A glutamate set among tyrosines on a helix marks this site on the target, RNA polymerase from Bacillales. The binder is a 68-residue miniprotein with two helices joined by a loop. All structures and binding effects here are computed rather than measured, and may be mistaken.

Target sequence: MKKSRQDELEVIYLAFAKPLYFYLVKLTGSDTMAEELVQETFYRATLSLDLYEGGQVKSWLFKVARHAYMDEWRKRKRWGWVPFYDYLSNSKELVTPYGVPEDDMKIKELTREVKDILILLPENYRSILYLREYQQFSYEELASTLDISLNQVKINMYRARQRFKLLASRLGKDFERGENDGME

Starting binder: MKKKKKKKKIKKLKKAIKALLKLADKIEKRAPKNGGKDGDLTPDEQKEFARLYRLLVDAVDEIEELSK

Backbone model:
Amino acid sequence: MKKSRQDELEVIYLAFAKPLYFYLVKLTGSDTMAEELVQETFYRATLSLDLYEGGQVKSWLFKVARHAYMDEWRKRKRWGWVPFYDYLSNSKELVTPYGVPEDDMKIKELTREVKDILILLPENYRSILYLREYQQFSYEELASTLDISLNQVKINMYRARQRFKLLASRLGKDFERGENDGME
Amino acid sequence: MKKKKKKKKIKKLKKAIKALLKLADKIEKRAPKNGGKDGDLTPDEQKEFARLYRLLVDAVDEIEELSK
Repeated sequence: MKKSRQDELEVIYLAFAKPLYFYLVKLTGSDTMAEELVQETFYRATLSLDLYEGGQVKSWLFKVARHAYMDEWRKRKRWGWVPFYDYLSNSKELVTPYGVPEDDMKIKELTREVKDILILLPENYRSILYLREYQQFSYEELASTLDISLNQVKINMYRARQRFKLLASRLGKDFERGENDGME
Repeated sequence: MKKKKKKKKIKKLKKAIKALLKLADKIEKRAPKNGGKDGDLTPDEQKEFARLYRLLVDAVDEIEELSK
């Protein structure tokens, strides 16, 4: 029976390692940190697989990943790590290098502004929006992953969409000011 | 060429953002009438939000990939 359990872990890894990686990239903004957290997630999962006999392995595994992220975030926050400050600091480096076309710099700035919308959401709103809208988790899967009631999923979906709207409206004003009406 | 593909993706990105703002304005104008009810989006509006959110995420990821 130990061999069949190892086979189960391999099947779970093959099914979910990639979706977990992309989810953790959206939480961290860092490919390297996401890779580390995928490894940590599966390490934790192997330690608790004997205790897990529920029917929704996907929700359970994503919950473990979210907890690994939250643990890492709390550690780094105590040492002065602030993802928003790292981004804001780098935006001051948009001095155009000699020889770089102005169009390329505008494209990088616009892309960075959209990434800000996606990263400036509080973690719980980032998780619920990404998992629902991009990975198409059901409300039941969200409730299990986030450890909240189905009614609370509805409330948090509404709040996350409202917060996303507010952040996006700031970006929309910048686009309207910067558009050349005849160039598109 | 990468430059032409980037310009096309940014046009999609701008269009998605404008559509999201339009949807958000529609929701905001209804909120006082509904007393701030949670889940104010109709099912069709929820599908449109999901589509626009995915377009936004995909466009950013593709622009970044082209910049490597």

Each candidate makes one swap in the parent, the best design so far.

## Gly39Leu

What does Gly39Leu do in the binder's loop?

Prediction: The modelled interface is about as good as before. The glycine has no steady partner, while the leucine hydrogen-bonds through backbone to the target's Tyr158. Elsewhere, binder Leu21 leaves target Ala168 and binder Glu28 loses its salt bridge to target Lys165, perhaps offsetting the new bond.

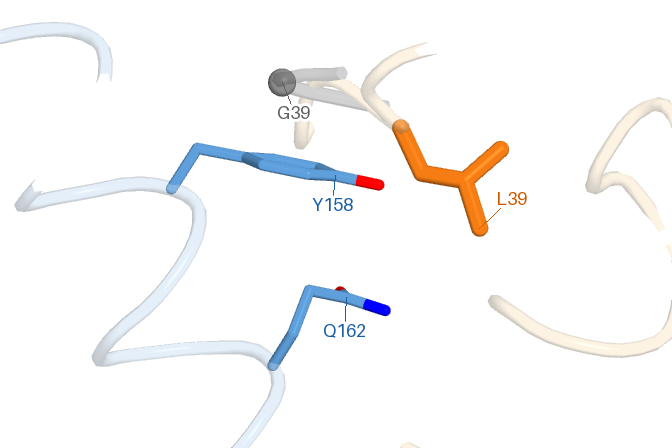
Gly39Leu near Tyr158 and Gln162, with the old residue gray, the new one orange and the target's residues blue. Throughout, dashed lines are the polar contacts of just the one model drawn; the description keeps to bonds found in a majority of the models.

## Lys37Met

Does Lys37Met, in the same loop, make a difference?

Prediction: There is neither a clear gain nor a loss. The lysine only grazes the target's Tyr158, whereas methionine rests against its Asn151 and Lys154, and binder Ile10 picks up target Leu110. These added contacts seem to count for little.

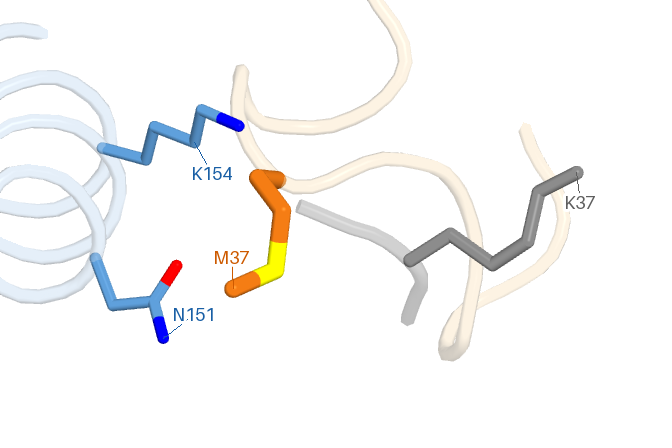
Lys37Met with the target's Asn151 and Lys154.

## Tyr53Ile

How does the binder's second helix respond to Tyr53Ile?

Prediction: The modelled interface deteriorates sharply. The tyrosine lies against the target's Leu129, Tyr130, Glu133 and Phe164, and with isoleucine the binder has no reliable placement. A short, branched side chain probably cannot cover the surface that the flat ring does.

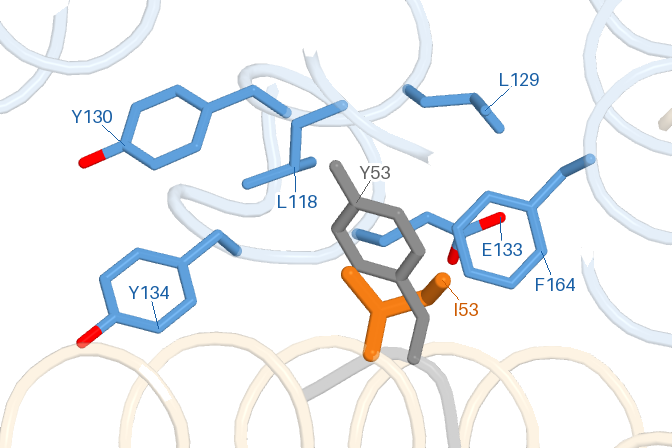
Tyr53Ile among the target's Leu129, Tyr130, Glu133 and Phe164.

## Leu56Asp

What follows from Leu56Asp, a turn further along that helix?

Prediction: The swap is predicted to destabilize the complex severely. Leucine sits against the target's Phe164, but the aspartate candidate cannot be positioned with confidence. Stripping water from a carboxylate is costly, and this nonpolar spot likely offers nothing in return.

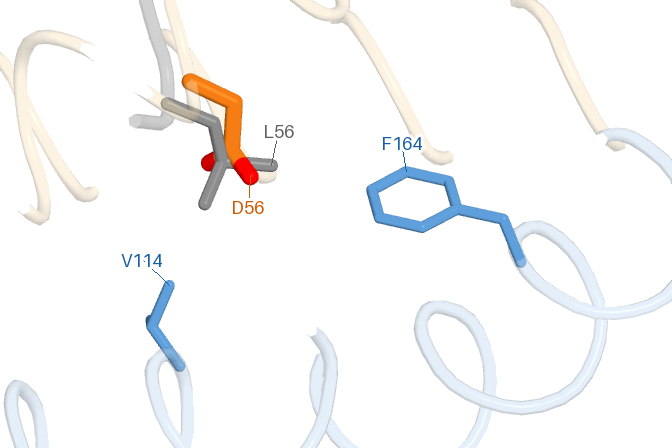
Leu56Asp laid onto the parent's pose, beside the target's Val114 and Phe164.

## Arg54Ile

How does Arg54Ile fare in the second helix?

Prediction: It brings a predicted loss. Arginine hydrogen-bonds to the backbone of the target's Glu133 and leans on Tyr134. Isoleucine keeps the Tyr134 contact but has no side-chain donor, which suggests that a long, polar residue suits this position.

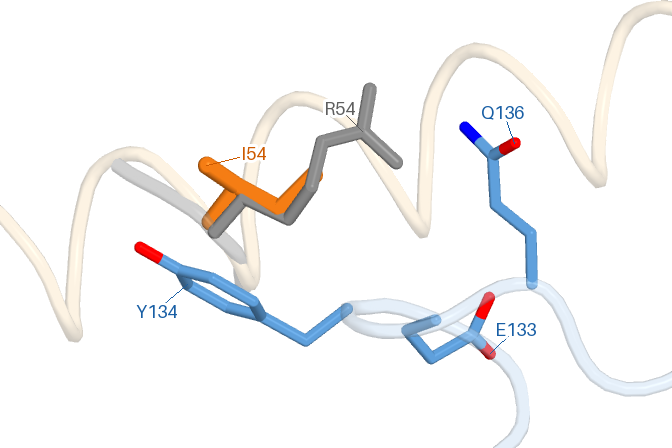
Arg54Ile beside the target's Glu133, Tyr134 and Gln136.

## Ile10Gln

What happens with Ile10Gln in the binder's first helix?

Prediction: The modelled interface holds level. Glutamine touches the target's Ile107 just as isoleucine does, so this contact apparently does not need a large hydrophobic residue.

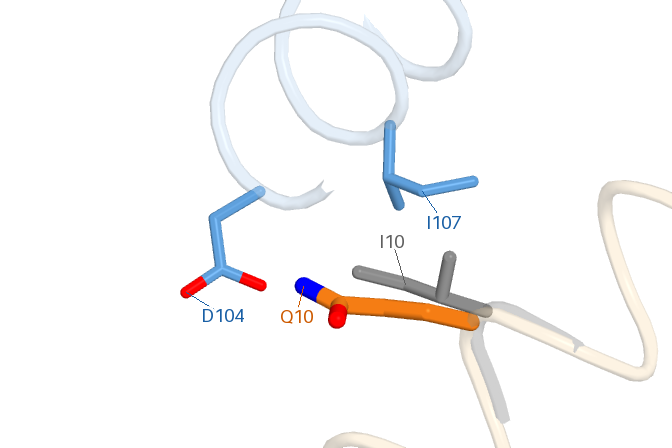
Ile10Gln near the target's Asp104 and Ile107.

## Tyr53Met

What does a flexible side chain do in Tyr53Met?

Prediction: The predicted loss is large. In place of tyrosine's seat against the target's Leu129, Tyr130, Glu133 and Phe164, there is no dependable binding arrangement. Methionine is longer and more pliable than isoleucine yet also falls short, hinting that ring shape matters more than hydrophobicity.

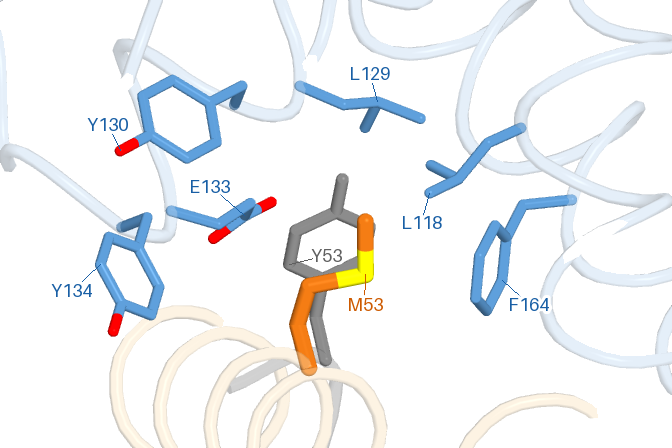
Tyr53Met among the target's Leu129, Tyr130, Glu133 and Phe164.

## Ile10Ala

What comes of shortening the side chain with Ile10Ala?

Prediction: The modelled interface improves, and this candidate becomes the parent. Alanine still meets the target's Ile107, and binder Leu13 now reaches target Leu110. Since the bulkier glutamine changes little, the benefit may come from a small side chain letting the helix settle closer. Alanine also favors helix formation.

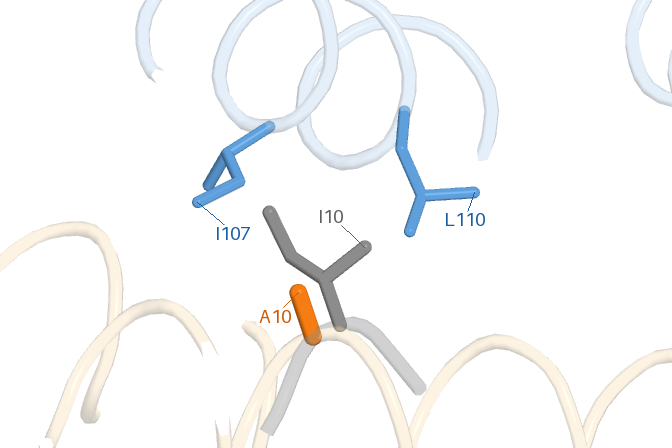
Ile10Ala with the target's Ile107 and Leu110.

## Glu28Asp

Does acid length matter in Glu28Asp, on the first helix?

Prediction: Modelled stability is essentially unchanged. Aspartate preserves the salt bridge to the target's Lys165 and also nestles against it, while binder Val57 gains contact with target Leu118. The flexible lysine can presumably reach either acid.

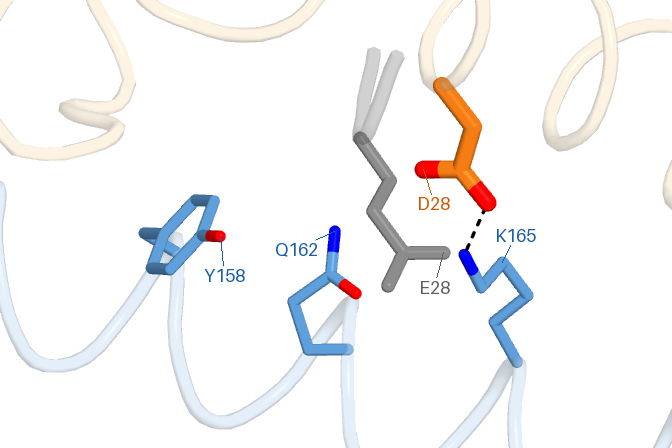
Glu28Asp near the target's Tyr158, Gln162 and Lys165.

## Glu64Arg

What does reversing a charge with Glu64Arg do, late in the second helix?

Prediction: It is predicted to destabilize the complex greatly. Glutamate lies against the target's Lys115 and forms a salt bridge with it, whereas arginine pairs with target Asp31. Binder Lys68 also pairs with Asp31, and binder Lys3 and Val60 gain target Asp104 and Leu118, respectively. These additions evidently fail to make up for replacing Lys115's partner with a like charge.

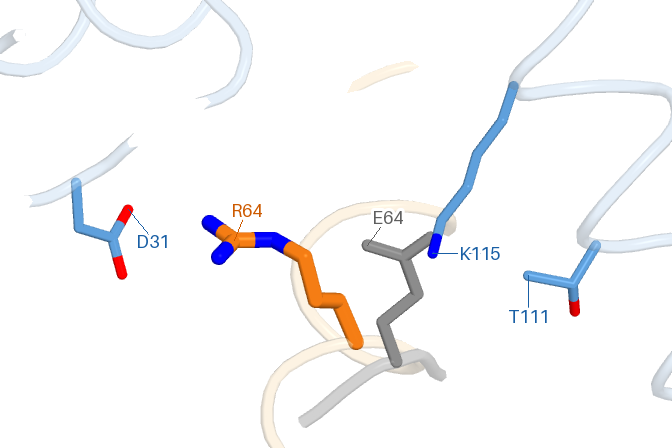
Glu64Arg with the target's Asp31, Thr111 and Lys115.

## Phe49Tyr

What is the effect of Phe49Tyr, which adds a hydroxyl in the second helix?

Prediction: The result is a predicted gain, and the new parent carries both Ile10Ala and Phe49Tyr. Either ring lies against the target's Glu133 and Arg161, and binder Ile63 now also touches target Ile107. A more polar ring may suit these charged neighbors, but no hydroxyl hydrogen bond appears, so the contacts leave the gain largely unexplained.

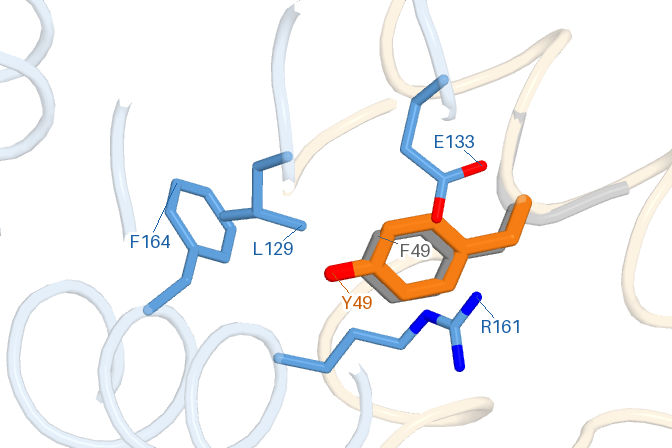
Phe49Tyr among the target's Leu129, Glu133, Arg161 and Phe164.

## Leu41Glu

How does Leu41Glu fare, putting a loop acid near a target arginine?

Prediction: The modelled interface deteriorates drastically. Leucine rests on the target's Arg161, while glutamate leaves the binder without a convincing pose. Arginine offers a hydrocarbon stem and a flat face as well as a charge, and the loop may depend on nonpolar packing against them.

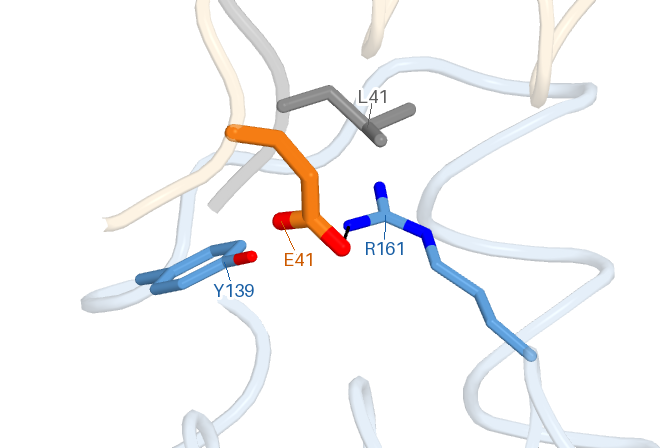
Leu41Glu near the target's Tyr139 and Arg161.

## Glu28Asp with Tyr49 present

What does Glu28Asp do in the parent that now carries Tyr49?

Prediction: Again the modelled complex is about as stable. The salt bridge to the target's Lys165 survives. The parent's backbone hydrogen bond between binder Ala24 and target Gln162 disappears, as does binder Ile27's contact with target Tyr158, so both appear dispensable.

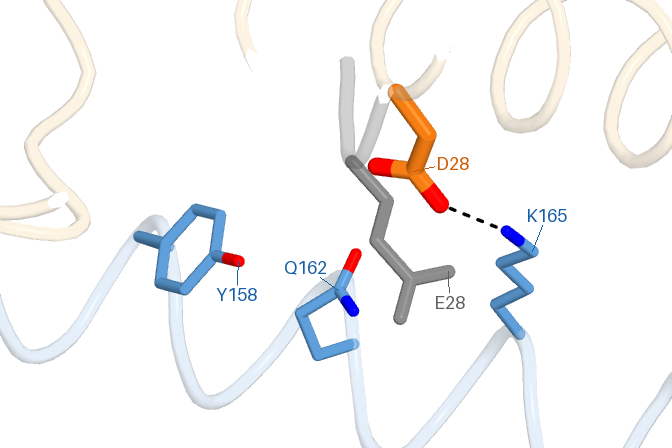
Glu28Asp in the newer parent, near the target's Tyr158, Gln162 and Lys165.

## Asp40Glu

What about lengthening a loop acid with Asp40Glu?

Prediction: No real change is expected in stability. Aspartate touches and hydrogen-bonds to the target's Tyr139, whereas glutamate merely brushes Lys154. Binder Ala24 also loses its bond to target Gln162. Water may readily replace these polar interactions.

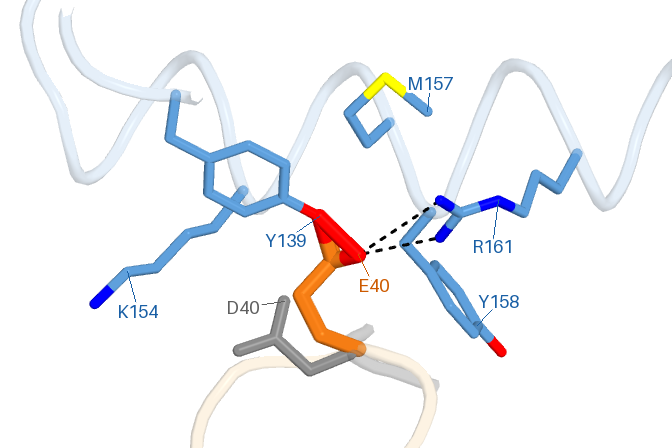
Asp40Glu near the target's Tyr139, Lys154 and Arg161.

## Gln46Val

What does Gln46Val do near the start of the second helix?

Prediction: This swap is predicted to destabilize the complex. Glutamine lies against the target's Arg132 and hydrogen-bonds to Glu133 and Arg161, while valine hardly reaches Arg132 and Glu133. The contacts of binder Ala24 with target Gln162 and binder Ile27 with target Tyr158 also go, but Glu28Asp sheds those harmlessly. The likelier cause is losing an amide that can both donate and accept hydrogen bonds.

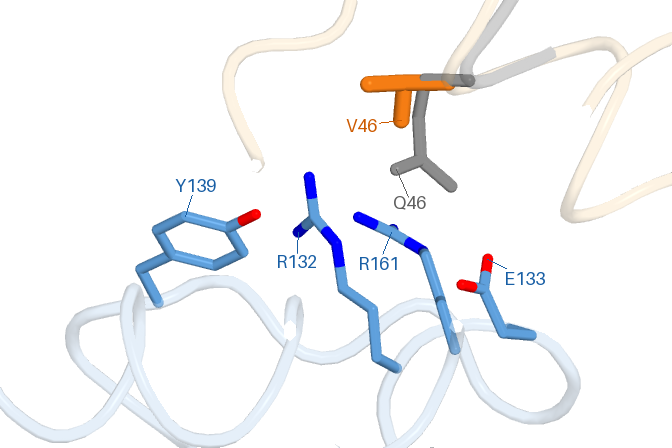
Gln46Val with the target's Arg132, Glu133 and Arg161.

## Tyr53His

How does a smaller ring behave in Tyr53His?

Prediction: The modelled interface is roughly on a par with the parent's. Here tyrosine contacts the target's Leu129, Tyr130, Glu133 and Tyr134, and histidine keeps only Glu133. Set beside isoleucine and methionine, this suggests that a flat ring with a polar group matters more than breadth of contact, although those swaps are made in an earlier parent.

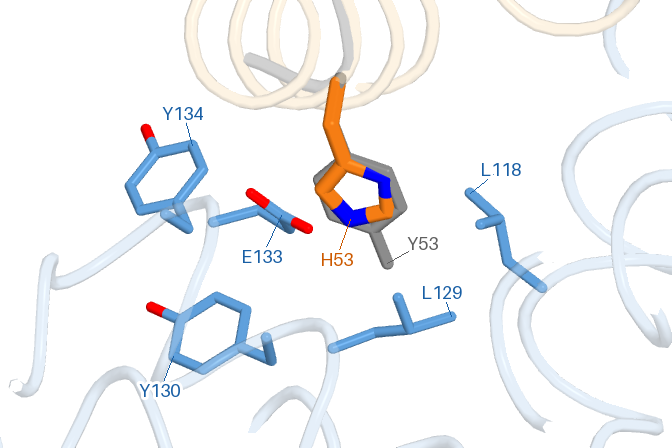
Tyr53His among the target's Leu129, Tyr130, Glu133 and Tyr134.

## Ala50Ser

What does a hydroxyl contribute in Ala50Ser, on the second helix?

Prediction: The swap is predicted to be about neutral. Serine keeps alanine's contact with the target's Glu133 and adds a hydrogen bond to it. The cost of shedding water, or serine's weaker helix preference, may cancel the benefit.

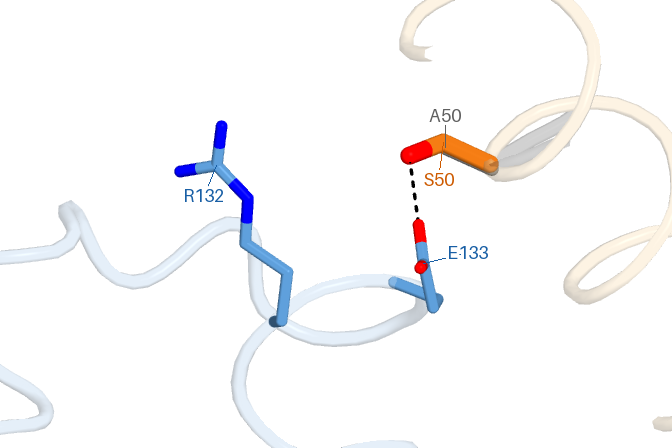
Ala50Ser beside the target's Arg132 and Glu133.

## The resulting design

The best design overall is Ile10Ala + Phe49Tyr. It shows a large predicted gain over the starting binder, and its interface is modelled with confidence.

Final binder: MKKKKKKKKAKKLKKAIKALLKLADKIEKRAPKNGGKDGDLTPDEQKEYARLYRLLVDAVDEIEELSK

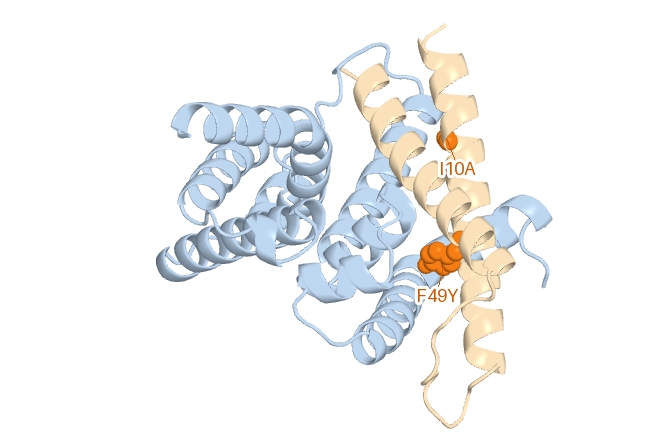
The whole final complex, with the target pale blue, the binder pale orange and the swapped side chains, Ala10 and Tyr49, as orange spheres.

## What this target wants

The predictions favor a binder whose second helix surrounds the target's Glu133 with rings and hydrogen-bonding groups. Binder position 53 does best with tyrosine or histidine, and position 49 prefers tyrosine to phenylalanine. Gln46 supplies an amide for the target's Glu133 and Arg161, and binder Arg54 outperforms isoleucine beside target Tyr134, although its backbone hydrogen bond is absent from the final model.

Nonpolar packing is favored for binder Leu56, against the target's Val114, Leu118 and Phe164, and for binder Leu41, against target Arg161. Binder Glu64 provides an acid for target Lys115. On the first helix, a small alanine at position 10 suits the target's Ile107. Binder Leu13, Ile17, Leu20 and Leu21 extend the modelled contact surface, but no swap tests them.

The predictions argue against acids at binder positions 41 and 56, aliphatic side chains at 53, short nonpolar ones at 46 and 54, and a positive charge at 64. Positions 28, 37, 39, 40 and 50 tolerate the swaps tried, and an extra contact there brings no clear predicted gain.